The target is a fragment of the bacterial molecular chaperone DnaK, an Hsp70 protein that uses ATP to assist protein folding. The site centres on its N-terminal β-strands, together with the neighbouring loops, a few helical residues and the fragment's C-terminal stretch. The binder is a 66-residue minibinder. Every structure and effect described here comes from computational prediction rather than measurement.

Target sequence: MGKIVGIDLGTTNSVVAVMEGSEPKVILNEEGSRTTPSVVAFTKEGEILVGQVAKRQAIANPENTIFSVKRFMGRSLNEVSEEMKMVPYEVVQGDKGDVKIKAGKKSYTPPEISAMILQKLKKSAEAYLGQPVTEGGYNCPRIF

Starting binder sequence: GEEEEEEEEEEEEREERMIERLLREIEAVEEEIKRSGKPLPSPYVRPFEDEDGNDVFIFYLPSDDQ

Co-folded model of the target and the binder:
């Protein structure tokens, strides 16, 4: 039987777990925690931080620390006028009726931000398992 | 204060529910693979809980000792 890795990308926190044999278990992140903040930060030096390290510098770098990005997923600028007021980062008009998050020297779509979080959790699983986790950035629409 | 402690307890409960749900989803995927005898495509996404709306991604890694 192969191994199964599951990643749950929540609005506030994300989790990665694995099935190796008879019981599933959570994979601890590099900080020893079961959850990873769903936060991405763009530093002045051009680094991209993900998770707790991104959250820790949020007060010093509020306009480039992106949290709760899922609130903007699949929505137009007109639909998120109230949510825009609640975050310190800038939400701008996207290319196709969607929105983008202005951070660092670029603008990113909400899926692009989420993918950075997903990538960090995949790397945690790879480190734990000692093997690559299959590449794939596909998100399937949810039915319910 | 009590408000801070109450908020921490609620967040811990939400975290535990999130973890429990993910663990159950992984178990369900393994059971489905065992029942069907076929590997699932990777990545594979299971249905979300409506109330939470979380995105769940499932990766199946074939065994080397097949």

At the start, the binder's helix lays M18, I19, L22 and I26 across the target's strands, and its E16 forms a salt bridge with target R34. The binder's second strand pairs with the target, backbone to backbone: binder D55, F57, F59 and L61 hydrogen-bond to target L9, I7, V5 and K3, respectively. Each variant is made from, and compared with, the best design so far, called the parent. All substitutions are in the binder.

The first variant combines M18Q, I26A and F48V, and computed binding goes down. On the helix, Q18 adds hydrogen bonds to target D8 and the backbone of N13. However, where I26 lay against target I4, G6, A17, M19 and P24, alanine only grazes I4 and M19. Position 48, in the first strand, has no lasting contact in either form. The lost hydrophobic packing is the likeliest cause, although it is not tested alone.

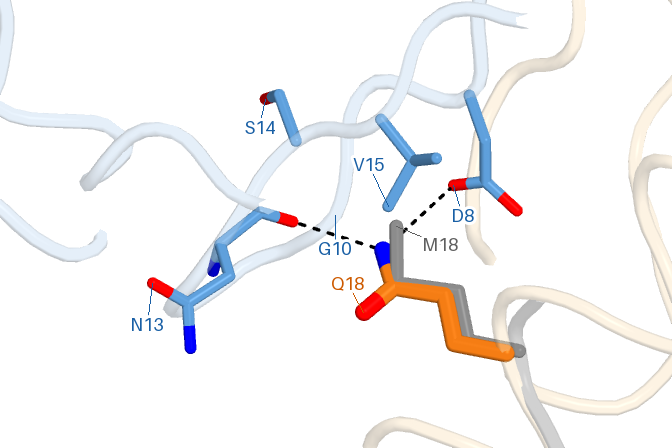
M18Q beside target D8, N13 and V15, with the old side chain in gray, the new one in orange and target residues in blue. Dashes in these pictures mark polar contacts in a single prediction; the description keeps to bonds found in a majority of the models.

With L22S, N54S and F59K, computed binding drops sharply. The variant cannot be placed reliably on the target, so only the old contacts offer clues. Binder L22 covered target G6, D8 and V15 to A17, N54 hydrogen-bonded to target D8, and F59 lay against target V5, I7, K122 and V133. Putting polar side chains at 22 and 59 plausibly undermines both the helix and the strand interfaces.

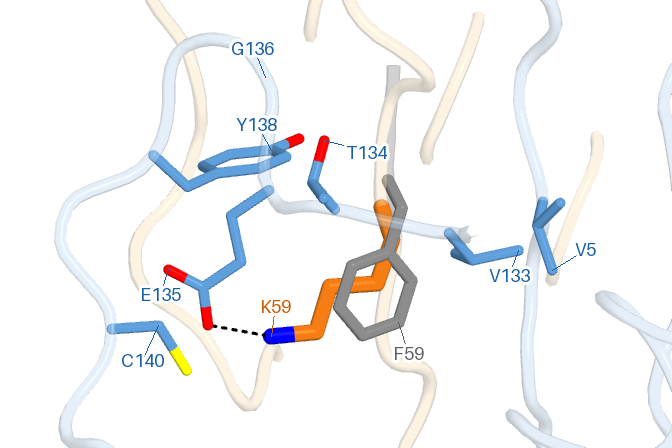
F59K with target V5, V133, E135 and Y138.

E16D, S42N, N54D and F57I together leave computed binding about level. Binder D16 keeps the salt bridge to target R34, and N42, in a loop, brushes target Y138. On the second strand, D54 trades a hydrogen bond to target D8 for a close approach of like charges, while I57 retains its backbone bond but no longer reaches target L118. Binder F59 now touches L118, which may compensate.

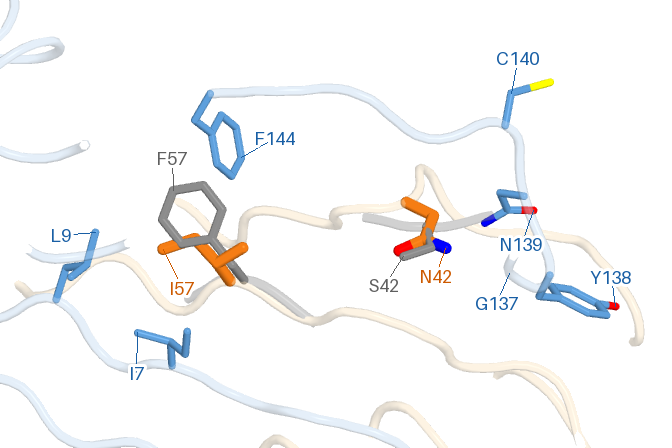
F57I and S42N with target I7, L9 and Y138.

P47R alone raises computed binding, and this variant becomes the parent. The proline, in the first strand, only skimmed target F144, and the arginine has no consistent partner, so direct contacts do not explain the gain. Elsewhere, binder L22, E27 and V45 pick up target I7, M19 and E135, respectively, while some helix contacts lapse. Removing proline restores a backbone NH and may let the strand settle more naturally.

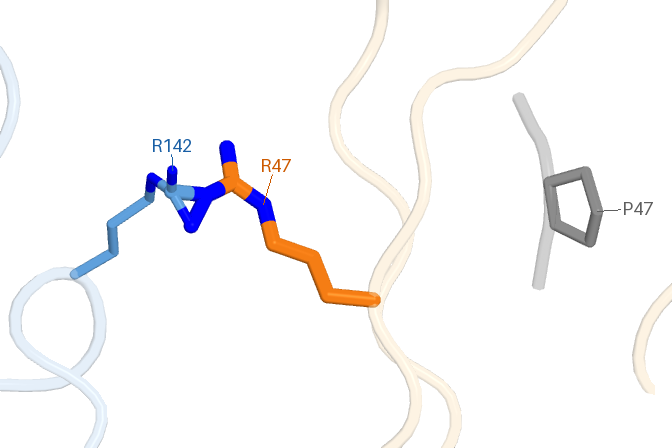
P47R near target R142, with the old binder laid onto the new pose.

Computed binding is essentially unchanged by S42Q. Neither serine nor glutamine engages the target steadily from this loop position, which suggests that the longer polar side chain has little to act on.

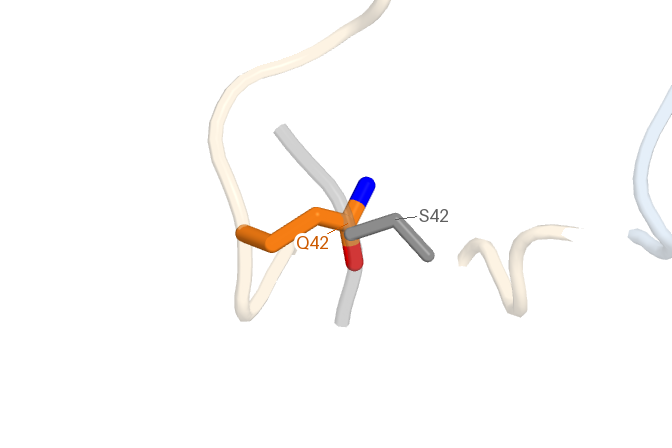
S42Q, with no target residue close enough to be drawn.

A variant carrying M18Q, E27R, D55P and I58L also holds computed binding about steady. Binder Q18 again hydrogen-bonds to target D8 and N13, and R27 forms a salt bridge with target E23. On the second strand, P55 keeps the backbone bond to target L9 but gives up the salt bridge to K70, while position 58 remains at the fringe. These gains and losses may cancel.

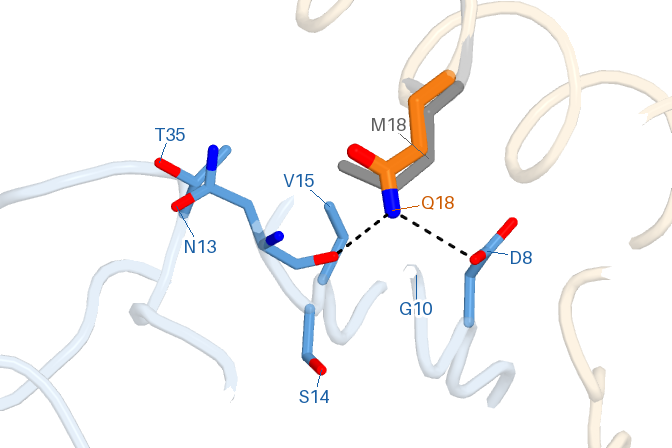
M18Q with target D8, N13, V15 and T35.

The single substitution L22W sends computed binding far down. Tryptophan still touches target G6, I7, D8 and A17, but loses the leucine's contacts with V15 and V16. One helical turn away, binder M18 loses target D8 and N13. The indole ring appears too bulky for a position where the helix lies close against the sheet, so hydrophobicity alone does not seem to suffice here.

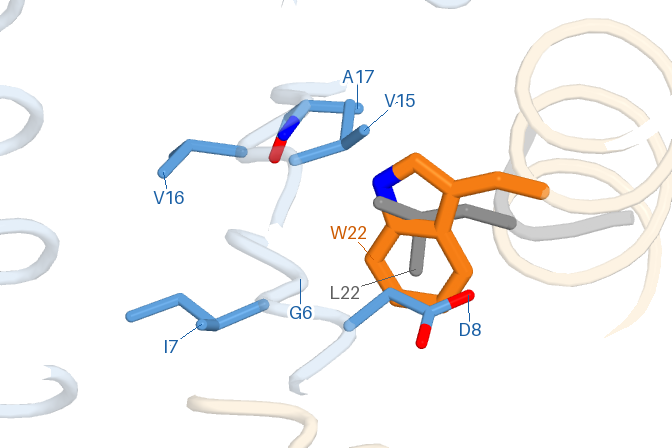
L22W against target G6, I7, D8 and V15 to A17.

Computed binding also goes down with E16D, L22F, V29G and L61E. Binder D16 retains its salt bridge and F22 reaches the same residues as leucine, yet M18 again loses target D8 and N13, hinting that a ring at 22 disturbs the helix. G29 abandons target I4, and glycine generally destabilizes helices. Binder E61 keeps its backbone bond but loses packing against target K3 and V133. Several of these changes could share the blame.

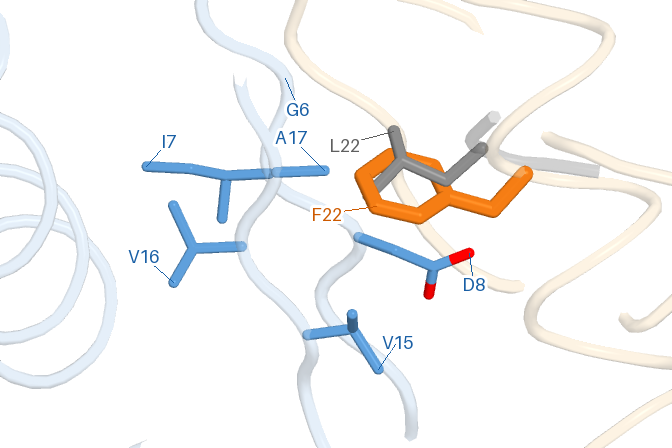
L22F against target G6, I7, D8 and V15 to A17.

Y44L, N54D, D55E and F57Y make little difference to computed binding. Position 44 loses a glancing contact with target T134, binder D54 brings its negative charge near target D8, and E55 lacks the salt bridge to target K70. Binder Y57 rests on target L9 and L118 much as phenylalanine did. The backbone bonds at 55 and 57 survive, perhaps explaining why these side-chain changes are tolerated.

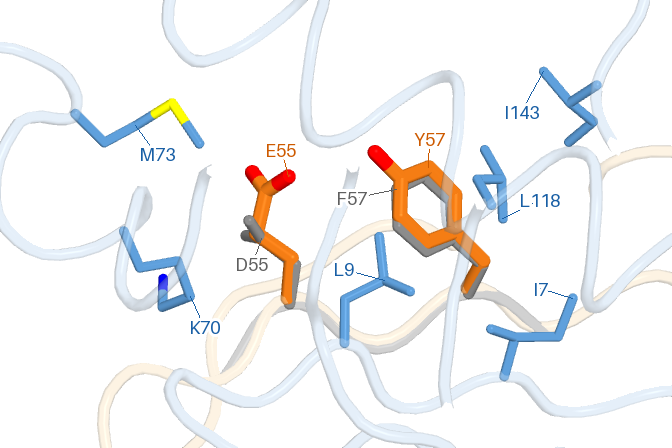
F57Y and D55E with target L9, K70 and L118.

With V45T, F57T, I58L and S63P, computed binding goes up, and all four substitutions join R47 in the parent. Binder T45 exchanges packing against target E135 for a hydrogen bond to the backbone of G136, which valine's side chain cannot make. T57 sheds the ring's contacts with target L9, L118 and I143, but keeps its backbone bond, and threonine suits a β-strand. L58 remains peripheral, while P63 settles onto target M1 and G2, which serine only brushed. Target F144 also gains contacts with binder V29, Y44 and R46. No single substitution can be credited.

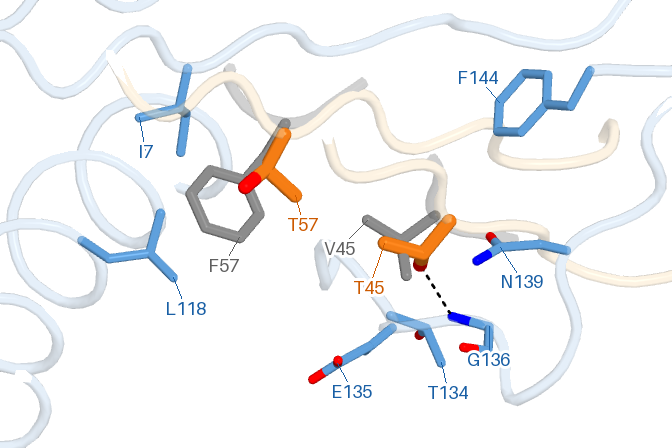
F57T and V45T with target I7, L118, E135, G136 and F144.

N54Y, T57F and L61H bring computed binding down steeply. Binder Y54 loses the hydrogen bond to target D8, H61 loses target V133, and F57 now touches target L9 and F144. The binder shifts, and its V29 and Y44 let go of F144. Earlier parents accommodated phenylalanine at 57, so the cause may lie at 54 or 61, or in a ring that no longer fits the rearranged interface.

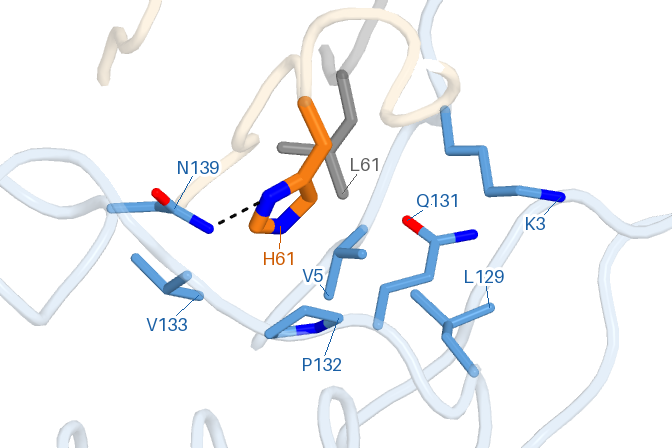
L61H with target K3, V5, Q131 and V133.

Reversing a helix charge with E15K leaves computed binding much as it was. Glutamate hydrogen-bonded to target T35, whereas lysine simply lies against T35 and N13. Both target residues are uncharged, which may be why either charge is acceptable.

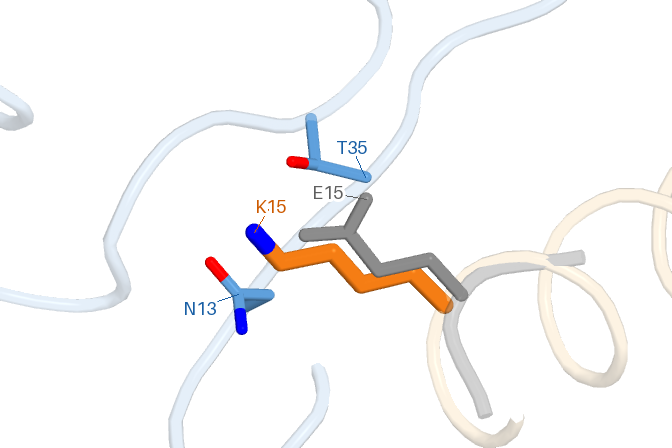
E15K beside target N13 and T35.

Computed binding rises with G1S, M18Q and P41L, and all three are carried forward. Loop positions 1 and 41 have no stable contact before or after. Binder Q18 preserves methionine's packing against target D8 and V15 and adds hydrogen bonds to D8 and the N13 backbone, while binder I19 regains target V15. An amide of similar length to methionine seems well matched to this partly polar patch. Still, M18Q is never isolated, and the same bonds appeared in earlier combinations that brought no gain.

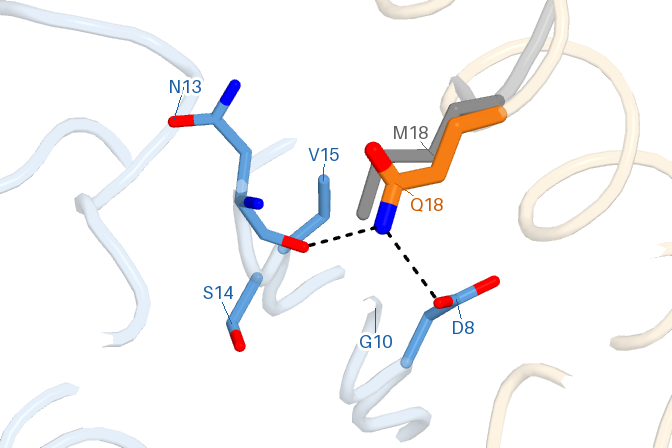
M18Q with target D8, N13, S14 and V15.

The combination of L22Y, L23V, I26E and S36L causes a large fall in computed binding, and no dependable bound structure emerges. In the parent, L22 and I26 cover the largely nonpolar surface around target G6 and A17, L23 lies against target P24 and K25, and S36 scarcely reaches target I143. A bulky ring at 22 and a buried charge at 26 are the probable culprits, consistent with the earlier losses involving those positions.

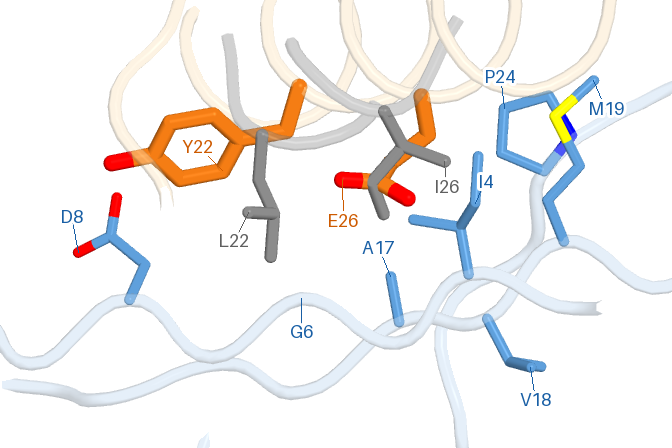
L22Y and I26E with target I4, G6, A17 and M19, the variant laid onto the earlier design's pose.

After E11D, E16L, L23Y and E30G, all on the helix, computed binding stays about the same. Binder Y23 extends the leucine's packing to target A17 and V26 and hydrogen-bonds to the V26 backbone. In exchange, D11 loses the hydrogen bond to target N13, L16 loses the salt bridge to target R34, and G30 gives up close contact with target M1 and M19. The tyrosine may offset these losses.

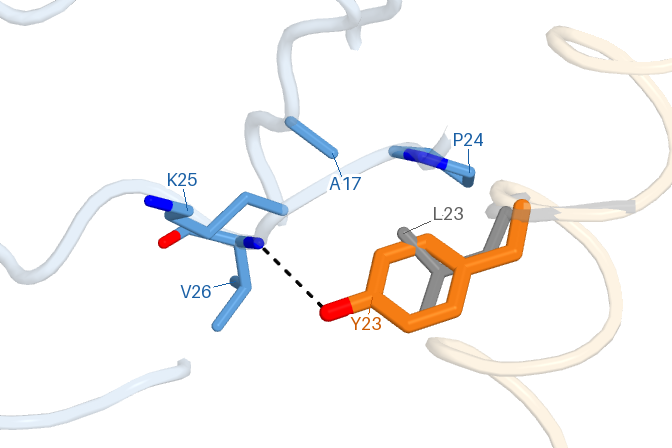
L23Y with target A17, P24, K25 and V26.

E11K has no appreciable effect on computed binding. The glutamate's hydrogen bond to target N13 disappears and lysine finds no regular partner, suggesting that this bond at the edge of the interface contributes little.

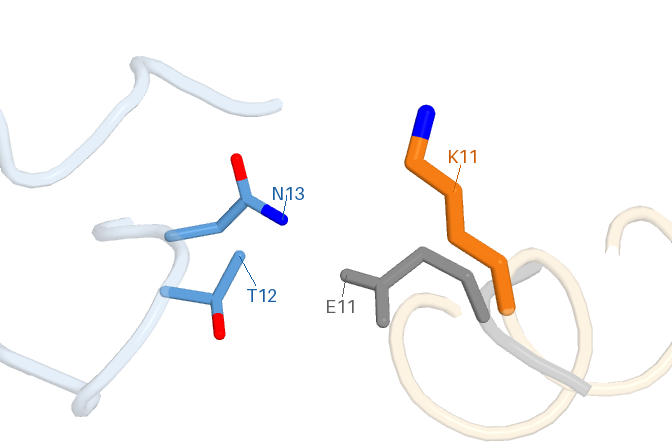
E11K near target T12 and N13.

Computed binding likewise hardly moves with E15R. Arginine lies against target N13 and T35 without the glutamate's hydrogen bond to N13. As with lysine, a long side chain of either charge appears to serve here.

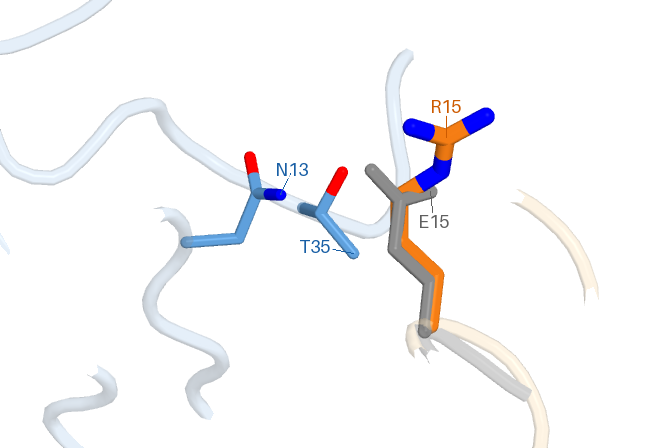
E15R beside target N13 and T35.

The best design overall is therefore the parent carrying G1S, M18Q, P41L, V45T, P47R, F57T, I58L and S63P. Its computed binding is far above that of the start, and its interface is predicted with confidence. In this design, binder R47 does have partners, forming a salt bridge with target E135 and a hydrogen bond with Y138.

Final binder sequence: SEEEEEEEEEEEEREERQIERLLREIEAVEEEIKRSGKPLLSPYTRRFEDEDGNDVTLFYLPPDDQ

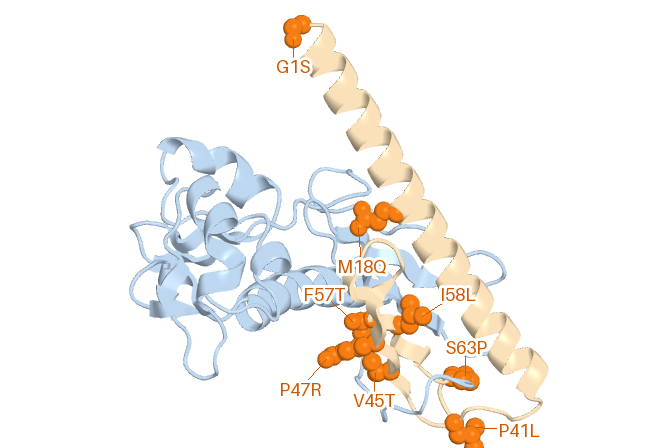
The final complex, with the target in pale blue, the binder in pale orange and side chains that differ from the start as orange spheres.

Against this target, the predictions favor a helix seated closely on the sheet, with medium-sized aliphatic side chains at its centre: leucine at 22 and isoleucine at 26, over target G6, A17 and their neighbours. Beside them, glutamine at 18 can hydrogen-bond to target D8 and N13. Tryptophan at 22 is the clearest thing to avoid. Other rings or serine there, and alanine or glutamate at 26, also accompany lower computed binding, though only in combinations.

The predictions also favor continuous backbone pairing through binder positions 55, 57, 59 and 61, with hydrophobic F59 and L61 against target V133. Every variant that makes either of these two polar or charged has lower computed binding, whereas position 57 needs no ring. Asparagine at 54 offers a hydrogen bond to target D8, although aspartate is tolerated. In the first strand, the favored design has threonine at 45 and arginine instead of proline at 47, both engaging the target's C-terminal stretch. Binder positions 11, 15 and 42 accept the polar and charged alternatives tried with little predicted consequence.